Substitutions in a minibinder against a DUF4440 domain-containing protein from Bacteroidota

The binder covered a surface of this target formed by a helix bearing aliphatic and acidic side chains, the edges of nearby strands, and loops containing aromatic residues, serines and a lysine. All structures and effects described here came from computation, and none was measured experimentally.

Target sequence: MKTLKNITIALLLLTAAAVGSFTQKEHDKAADKKAIFKTLENYNLGWERRDVELTIKDYADSTDWTNAFGDRVRTKEELSILLKEVFSLDFVMSGKQNYASHDLTFLSDHIALLRSRNLREGQKYSSGKAMPDRDINHLRVYEKIDGQWKIVSHMISQAHLKK

Starting binder sequence (82 residues): SVAELRKSAQAAVKVYNDIIDNEDTEDPEEVRRKKAALKARIDRLLERIDAALEEATDEDDLSDLRRQKVRLKYLMADGGLN

The two are predicted to dock like this:
């Protein structure tokens, strides 16, 4: 009787501890996901406003950024200089962002991958002629540094029509 | 000079605008050839701009050269930075 009661109490305590640990992990993932998507909101709003500081707010100082044409910058400061000039060009900035999908994968408690698809519409050539819609994919690599999710690498690809 | 490089960049933009404005009525092979020739011209101009950027110290010159560089790099790339 005493031994069975002790086994029953121990099993209840083990299950309560397991449930508590599981719900804490789910809360930590939800908070991490929210923080990562906030970086994407800042980036997208920065592009819409032509606001360089907002666009790069969540980049690490030693970030690595590569656009769909293979142009590379290797620091947040270099990216700032580039985007200052990019944001001054109306043909580059024309049209609308249209994020069709996001795919977030945690590799660990401090490393994440975010894939984003941007179906960019309404762009114009430098001449003012309407541009075909563009299918742009982003891969962002995140690291959690001092409790904050930072973009440490960003690769951009543009899908082309198959011939 | 910086002013000469700016004028050359503006001329390249005008050539591209002509190609784009006429591409729907021209032979696709001729359009491809014109685009390839313009890209080669732009690549040589970008080399000259990069050399000028290494020597420039005036902030207005640096800003103008950077703007022309970004314009030319993305002119034929159809603005695909984001």
């Amino acid at each position: 009787m005493k031994t069975l009661k002790n086994i029953t109490i121990a099993l209840l305590l083990l299950t309560a501890a397991a449930v508590g640990s599981f719900t804490q992990k789910e809360h930590d993932k939800a908070a991490d996901k929210k923080a990562i998507f906030k970086t994407l909101e800042n980036y997208n709003l920065g592009w819409e406003r032509r606001d360089v500081e907002l666009t790069i707010k969540d980049y690490a100082d030693s970030t690595d950024w590569t656009n769909a044409f293979g142009d590379r910058v290797r620091t947040k400061e270099e990216l700032s200089i580039l985007l200052k000039e990019v944001f001054s060009l109306d043909f580059v900035m024309s049209g609308k962002q249209n994020y069709a999908s996001h795919d977030l994968t945690f590799l660990s408690d401090h490393i994440a991958l975010l894939r984003s698809r941007n179906l960019r519409e309404g762009q114009k050539y430098s001449s003012g002629k309407a541009m075909p819609d563009r299918d742009i994919n982003h891969l962002r690599v995140y690291e959690k540094i001092d409790g904050q999710w930072k973009i440490v690498s960003h690769m951009i690809s543009q899908a082309h029509l198959k011939k | 000079s910086v002013a000469e490089l700016r004028k050359s960049a503006q001329a390249a933009v005008k050539v591209y605008n002509d190609i784009i404005d006429n591409e729907d009525t021209e032979d696709p092979e001729e359009v491809r050839r014109k685009k390839a020739a313009l890209k080669a011209r732009i690549d040589r101009l970008l080399e000259r701009i990069d050399a000028a950027l290494e020597e420039a110290t005036d902030e207005d010159d640096l800003s103008d050269l950077r703007r022309q560089k970004v314009r030319l790099k993305y002119l034929m790339a159809d603005g695909g930075l984001n």

In the starting design, helix 1 of the binder lay against the target's Y125–K129 loop. Helix 3 and the tail following it reached target F69, D71 and the E85–L89 stretch. Each variant was compared with the baseline, the best design up to that point. Substitutions always refer to the binder.

(1) N17F with D78N gave a far poorer predicted binder. In helix 1, N17 had hydrogen-bonded to the backbone of target S127, which a phenylalanine side chain cannot do. In the tail, D78 had rested against target Y125 and M131. The variant could not be placed reliably on the target, so its contacts were unknown.

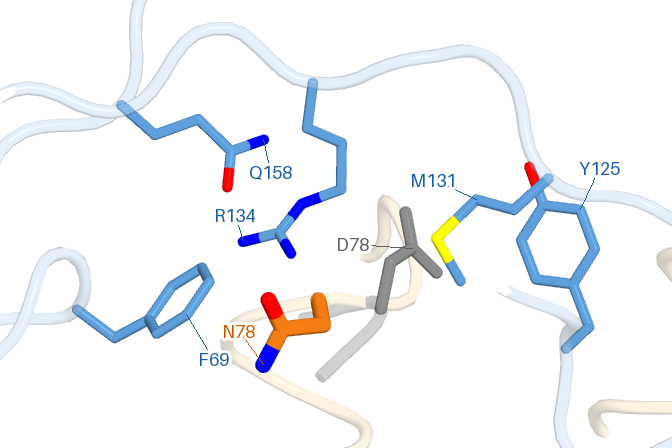
D78N near target Y125 and M131, with the variant superimposed on the earlier pose; old side chains are gray, new ones orange and target residues blue. In every panel, a dashed line is a polar contact in that particular model; the text goes by what most predictions agree on, which may be fewer bonds.

(2) D21Y with E23R was predicted to be severely damaging. These helix 1 residues had formed, respectively, a hydrogen bond to target S127 and a salt bridge with target K129. No dependable binding mode emerged. A bulky ring beside the serine or a positive charge beside the lysine could each have been responsible.

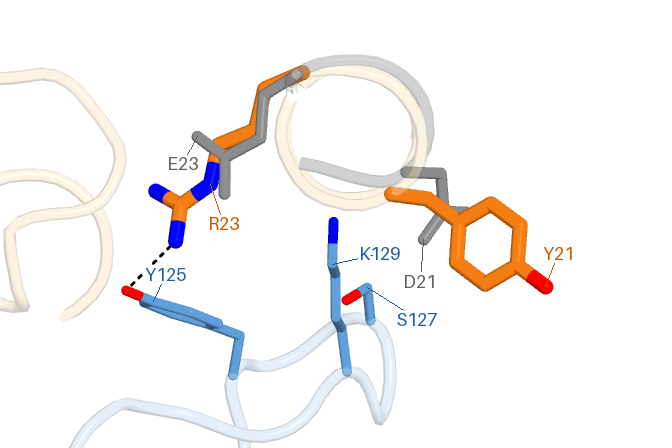
D21Y and E23R with target Y125, S127 and K129.

(3) With E23Q and R71M, predicted affinity was higher, and this variant became the baseline. Q23 gave up the salt bridge with target K129 and only grazed Y125. In helix 3, M71 lay against target L89 as the arginine had, and its uncharged side chain plausibly suited that leucine better. Binder Y74 exchanged its contacts with target D71 for packing against F91 and V92, while binder N17 gained a hydrogen bond to target S126.

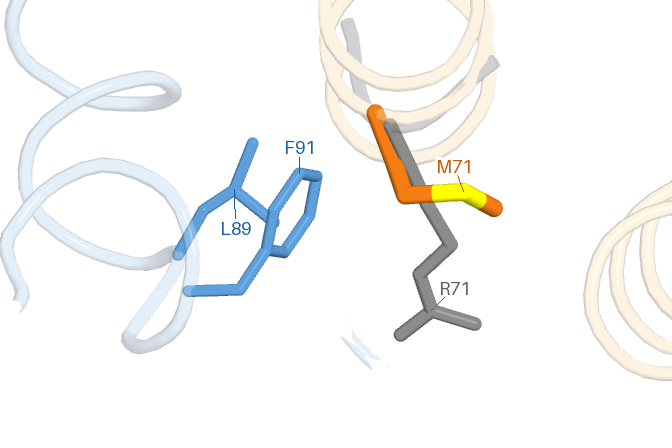
R71M with target L89 and F91.

(4) The helix 3 pair R67L and K73Y was expected to reduce affinity sharply. R67 had hydrogen-bonded to the side chain and backbone of target S88, and K73 had formed a salt bridge with target D71. Neither leucine nor tyrosine could reproduce those interactions, and the modelled complex was too uncertain to show what replaced them.

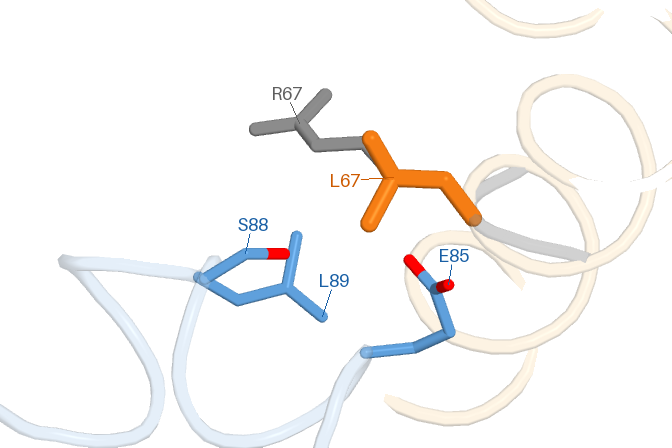
R67L near target E85, S88 and L89, with the variant superimposed on the earlier pose.

(5) The variant carrying Y16W and I20D in helix 1 was predicted to bind much more weakly. Y16 had only brushed target Y125 and S126, whereas I20 had packed against Y125 and made a backbone hydrogen bond to K129. No credible pose was found. Aspartate is a poor nonpolar partner for an aromatic ring, although the larger tryptophan may also have interfered.

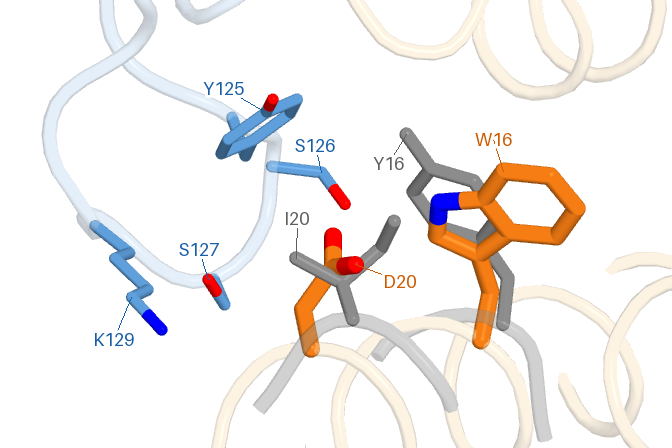
Y16W and I20D with target Y125, S126, S127 and K129.

(6) Y16S with R67Y was predicted to be tolerated, with essentially no change, and the baseline was retained. S16 made no persistent contact. Y67 lost the arginine's hydrogen bonds to target S88 but still lay against L89, and binder Y74 and L75 lost contact with target F91. The S88 bonds thus appeared dispensable here, pointing tentatively to K73Y as the problem in variant 4.

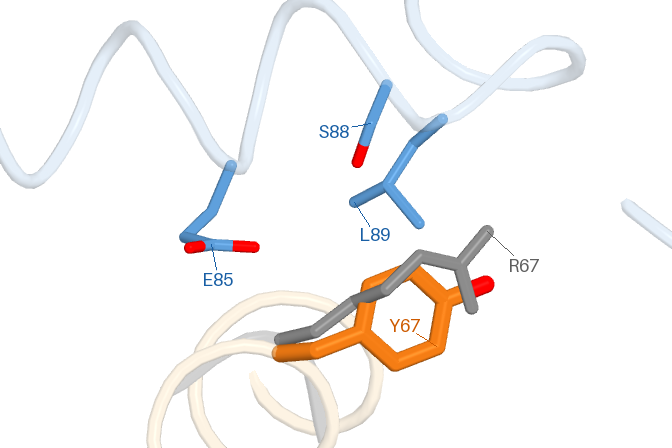
R67Y with target E85, S88 and L89.

(7) Predicted affinity was far lower with N17T and R67E, and the binder shifted on the target. T17 lost the hydrogen bonds to target S126 and S127 and met K129 instead, while E67 lay against L89 and F91 without bonding to S88. Binder I20 and D21 also lost their hold on the loop. New packing against target Y125 and F91 apparently did not compensate for this disruption of helix 1.

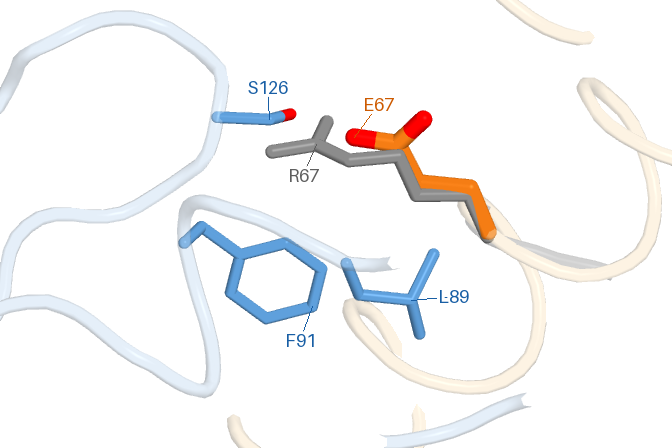
R67E with target L89, F91 and S126, with the earlier binder superimposed on the new pose.

(8) K73V with A77G produced a poorer predicted binder. V73 still touched target D71 but could not form the salt bridge. In the tail, glycine lacked the methyl group with which A77 had packed against target F69. Either loss could have outweighed the new polar contacts from binder D78 to target R120 and Q123.

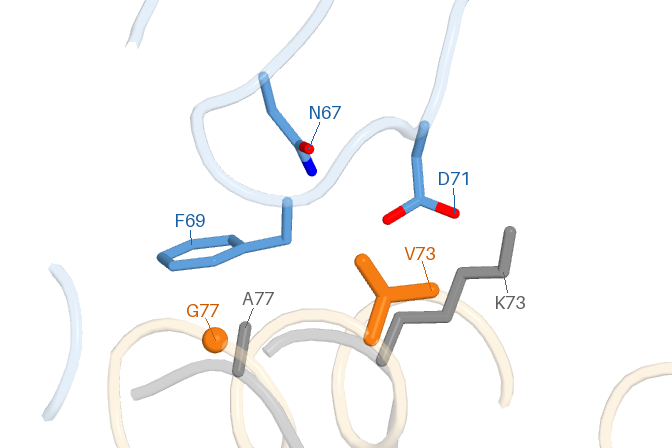
K73V and A77G with target N67, F69 and D71.

(9) M71F with Y74F, both in helix 3, was predicted to be strongly damaging. F71 reached target F91 and S126 in addition to L89. F74 kept target V86 and V92 but lost F69 and F91, and binder N17 lost its bond to the backbone of target S127. The added ring at position 71 may have crowded its neighbours, but its effect was not separated from removal of the tyrosine hydroxyl.

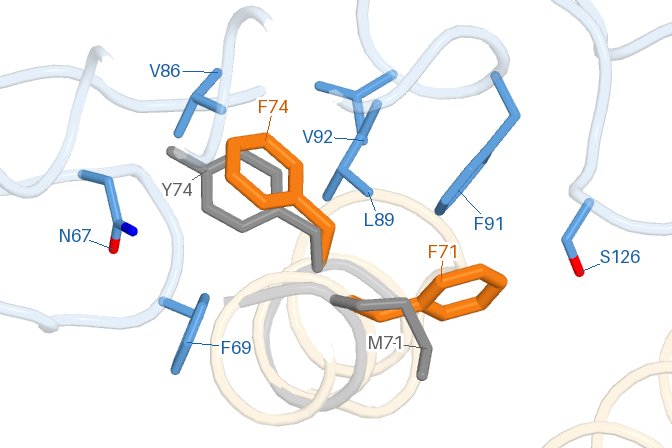
M71F and Y74F with target F69, V86, L89, F91, V92 and S126.

(10) D24I with N82S was expected to reduce affinity greatly. In the loop after helix 1, D24 had formed a salt bridge with target K129, which the isoleucine scarcely reached. The binder's terminal residue made no lasting contact as either asparagine or serine. Loss of the charge pair was therefore the likelier cause.

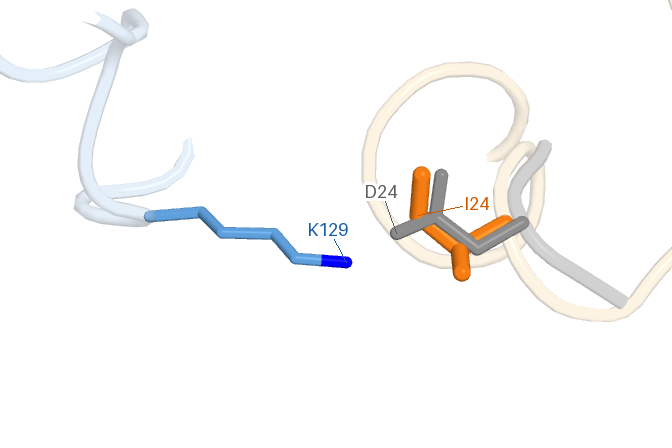
D24I with target K129.

(11) The variant with R66V and L75Q in helix 3 was predicted to bind much more tightly and became the baseline. R66 had touched only target E85, whereas V66 also packed against target L82. Q75 retained the leucine's contact with target F91, added Y125, and hydrogen-bonded to both the side chain and backbone of S126. Its amide seemed well suited to this boundary between aromatic and polar surface. Binder K69 also gained a salt bridge with target D71. Binder N17, D21 and D24 each lost a polar contact with the target loop, so those contacts were not essential in this setting.

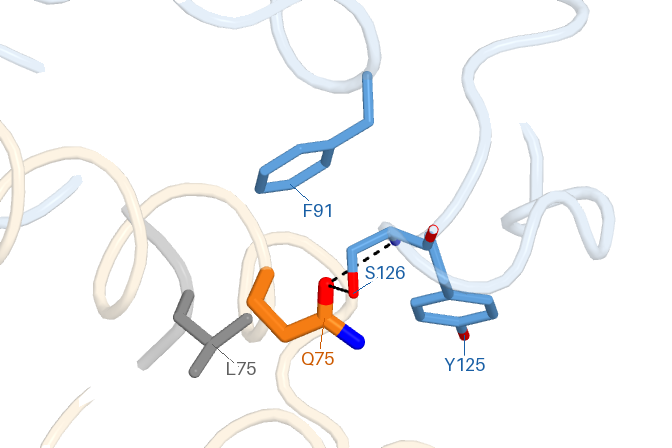
L75Q with target F91, Y125 and S126.

(12) I42M with the reversion V66R gave a much poorer predicted binder. Position 42, in helix 2, had no stable target contact before or after. R66 lay against target I81 instead of L82 and E85, and both the K69 salt bridge and the packing of Q75 against target Y125 disappeared. This suggested that valine had contributed to the gain in variant 11, although M42 could have acted through the binder's fold.

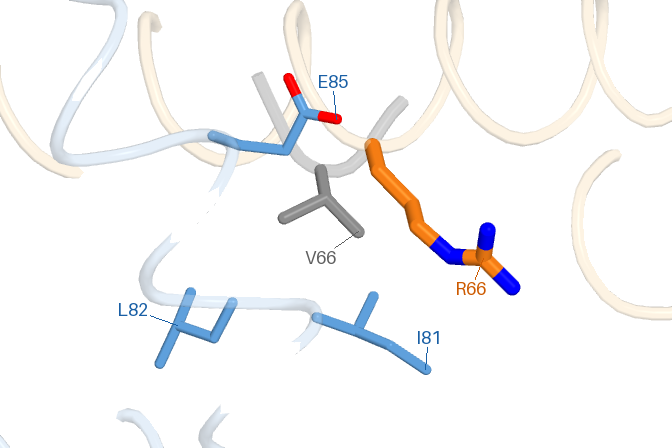
V66R with target I81, L82 and E85.

(13) With Y16V and G79F, predicted affinity was much lower. V16 lost the tyrosine's packing against target Y125, and F79 in the tail lost the glycine's marginal contact with target H160. Binder Y74 exchanged target V86 for F91, and A77 lost M131. Because serine had been tolerated at position 16 in an earlier baseline, the tail may have needed glycine's flexibility, but the contacts did not settle this.

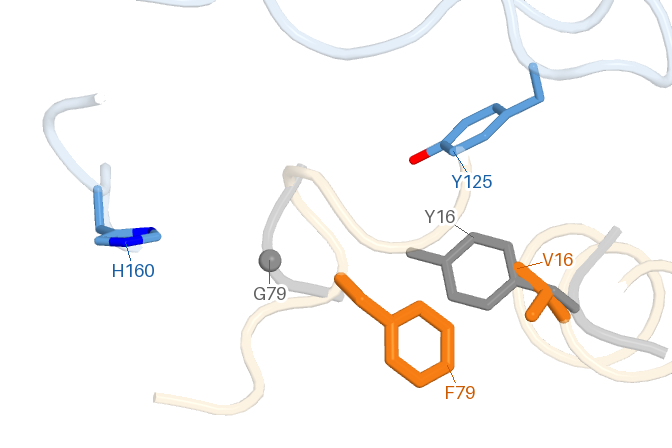
Y16V and G79F with target Y125 and H160.

(14) K69R with Y74I, both in helix 3, was predicted to be highly damaging. K69 had paired with target D71, and Y74 had spanned target F69, V86 and V92. The variant yielded no trustworthy pose. Since arginine preserves the positive charge, replacing the broad ring with a shorter, branched side chain seemed the more probable cause.

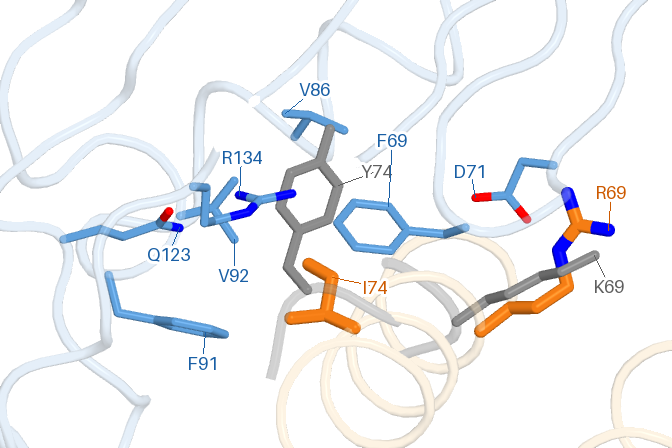
K69R and Y74I with target F69, D71, V86, F91 and V92.

(15) The variant with Y16F and V66S was predicted to bind more weakly. F16 packed against target Y125 as the tyrosine had. S66 lost target L82 and made only glancing contact with E85, consistent with a need for a compact nonpolar side chain at this position.

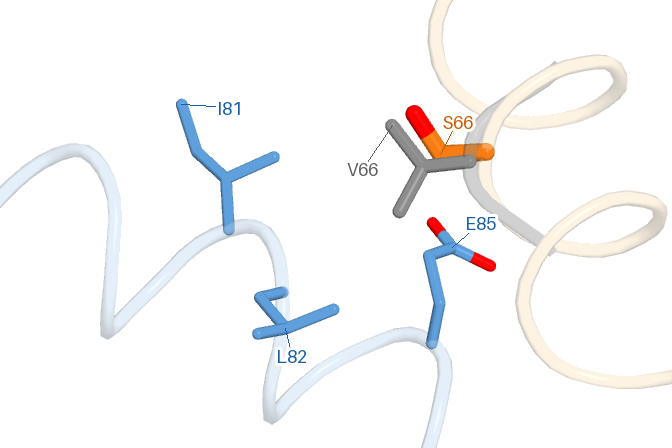
V66S with target I81, L82 and E85.

Variant 11 was the best design overall and a far better predicted binder than the start. It carried E23Q, R66V, R71M and L75Q, and its interface was modelled with confidence.

Final binder sequence: SVAELRKSAQAAVKVYNDIIDNQDTEDPEEVRRKKAALKARIDRLLERIDAALEEATDEDDLSDLVRQKVMLKYQMADGGLN

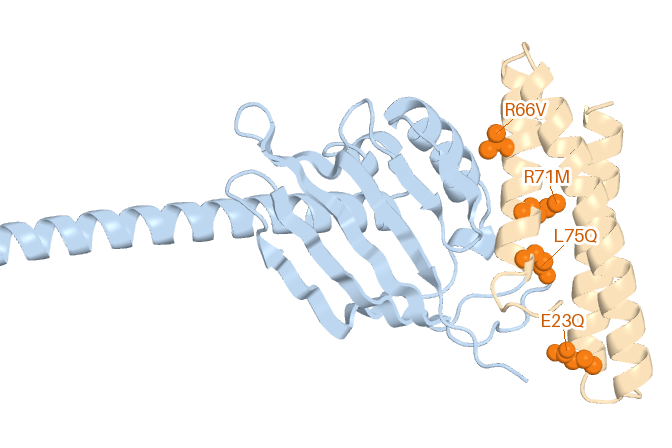
The final complex, with the target in pale blue, the binder in pale orange and side chains differing from the start as orange spheres.

Because substitutions came in pairs, individual preferences remained inferences. The predictions favored a nonpolar face on binder helix 3: valine at 66 against target L82, V70 against V86 and L89, methionine at 71 near F91, and tyrosine at 74 across F69, V86 and V92. Around this face, they favored glutamine at 75 to bond with target S126 and lysines at 69 and 73 to pair with target D71. Binder N17 and I20 held the target's Y125–K129 loop, while A77 and D78 covered F69, M131 and Y125. Positions 16 and 67 accepted some change, and position 23 did not need a charge. The predictions argued against arginine or serine at 66, phenylalanine at 71 or 79, and replacing N17, I20, D24, K73 or Y74 with the residues tried.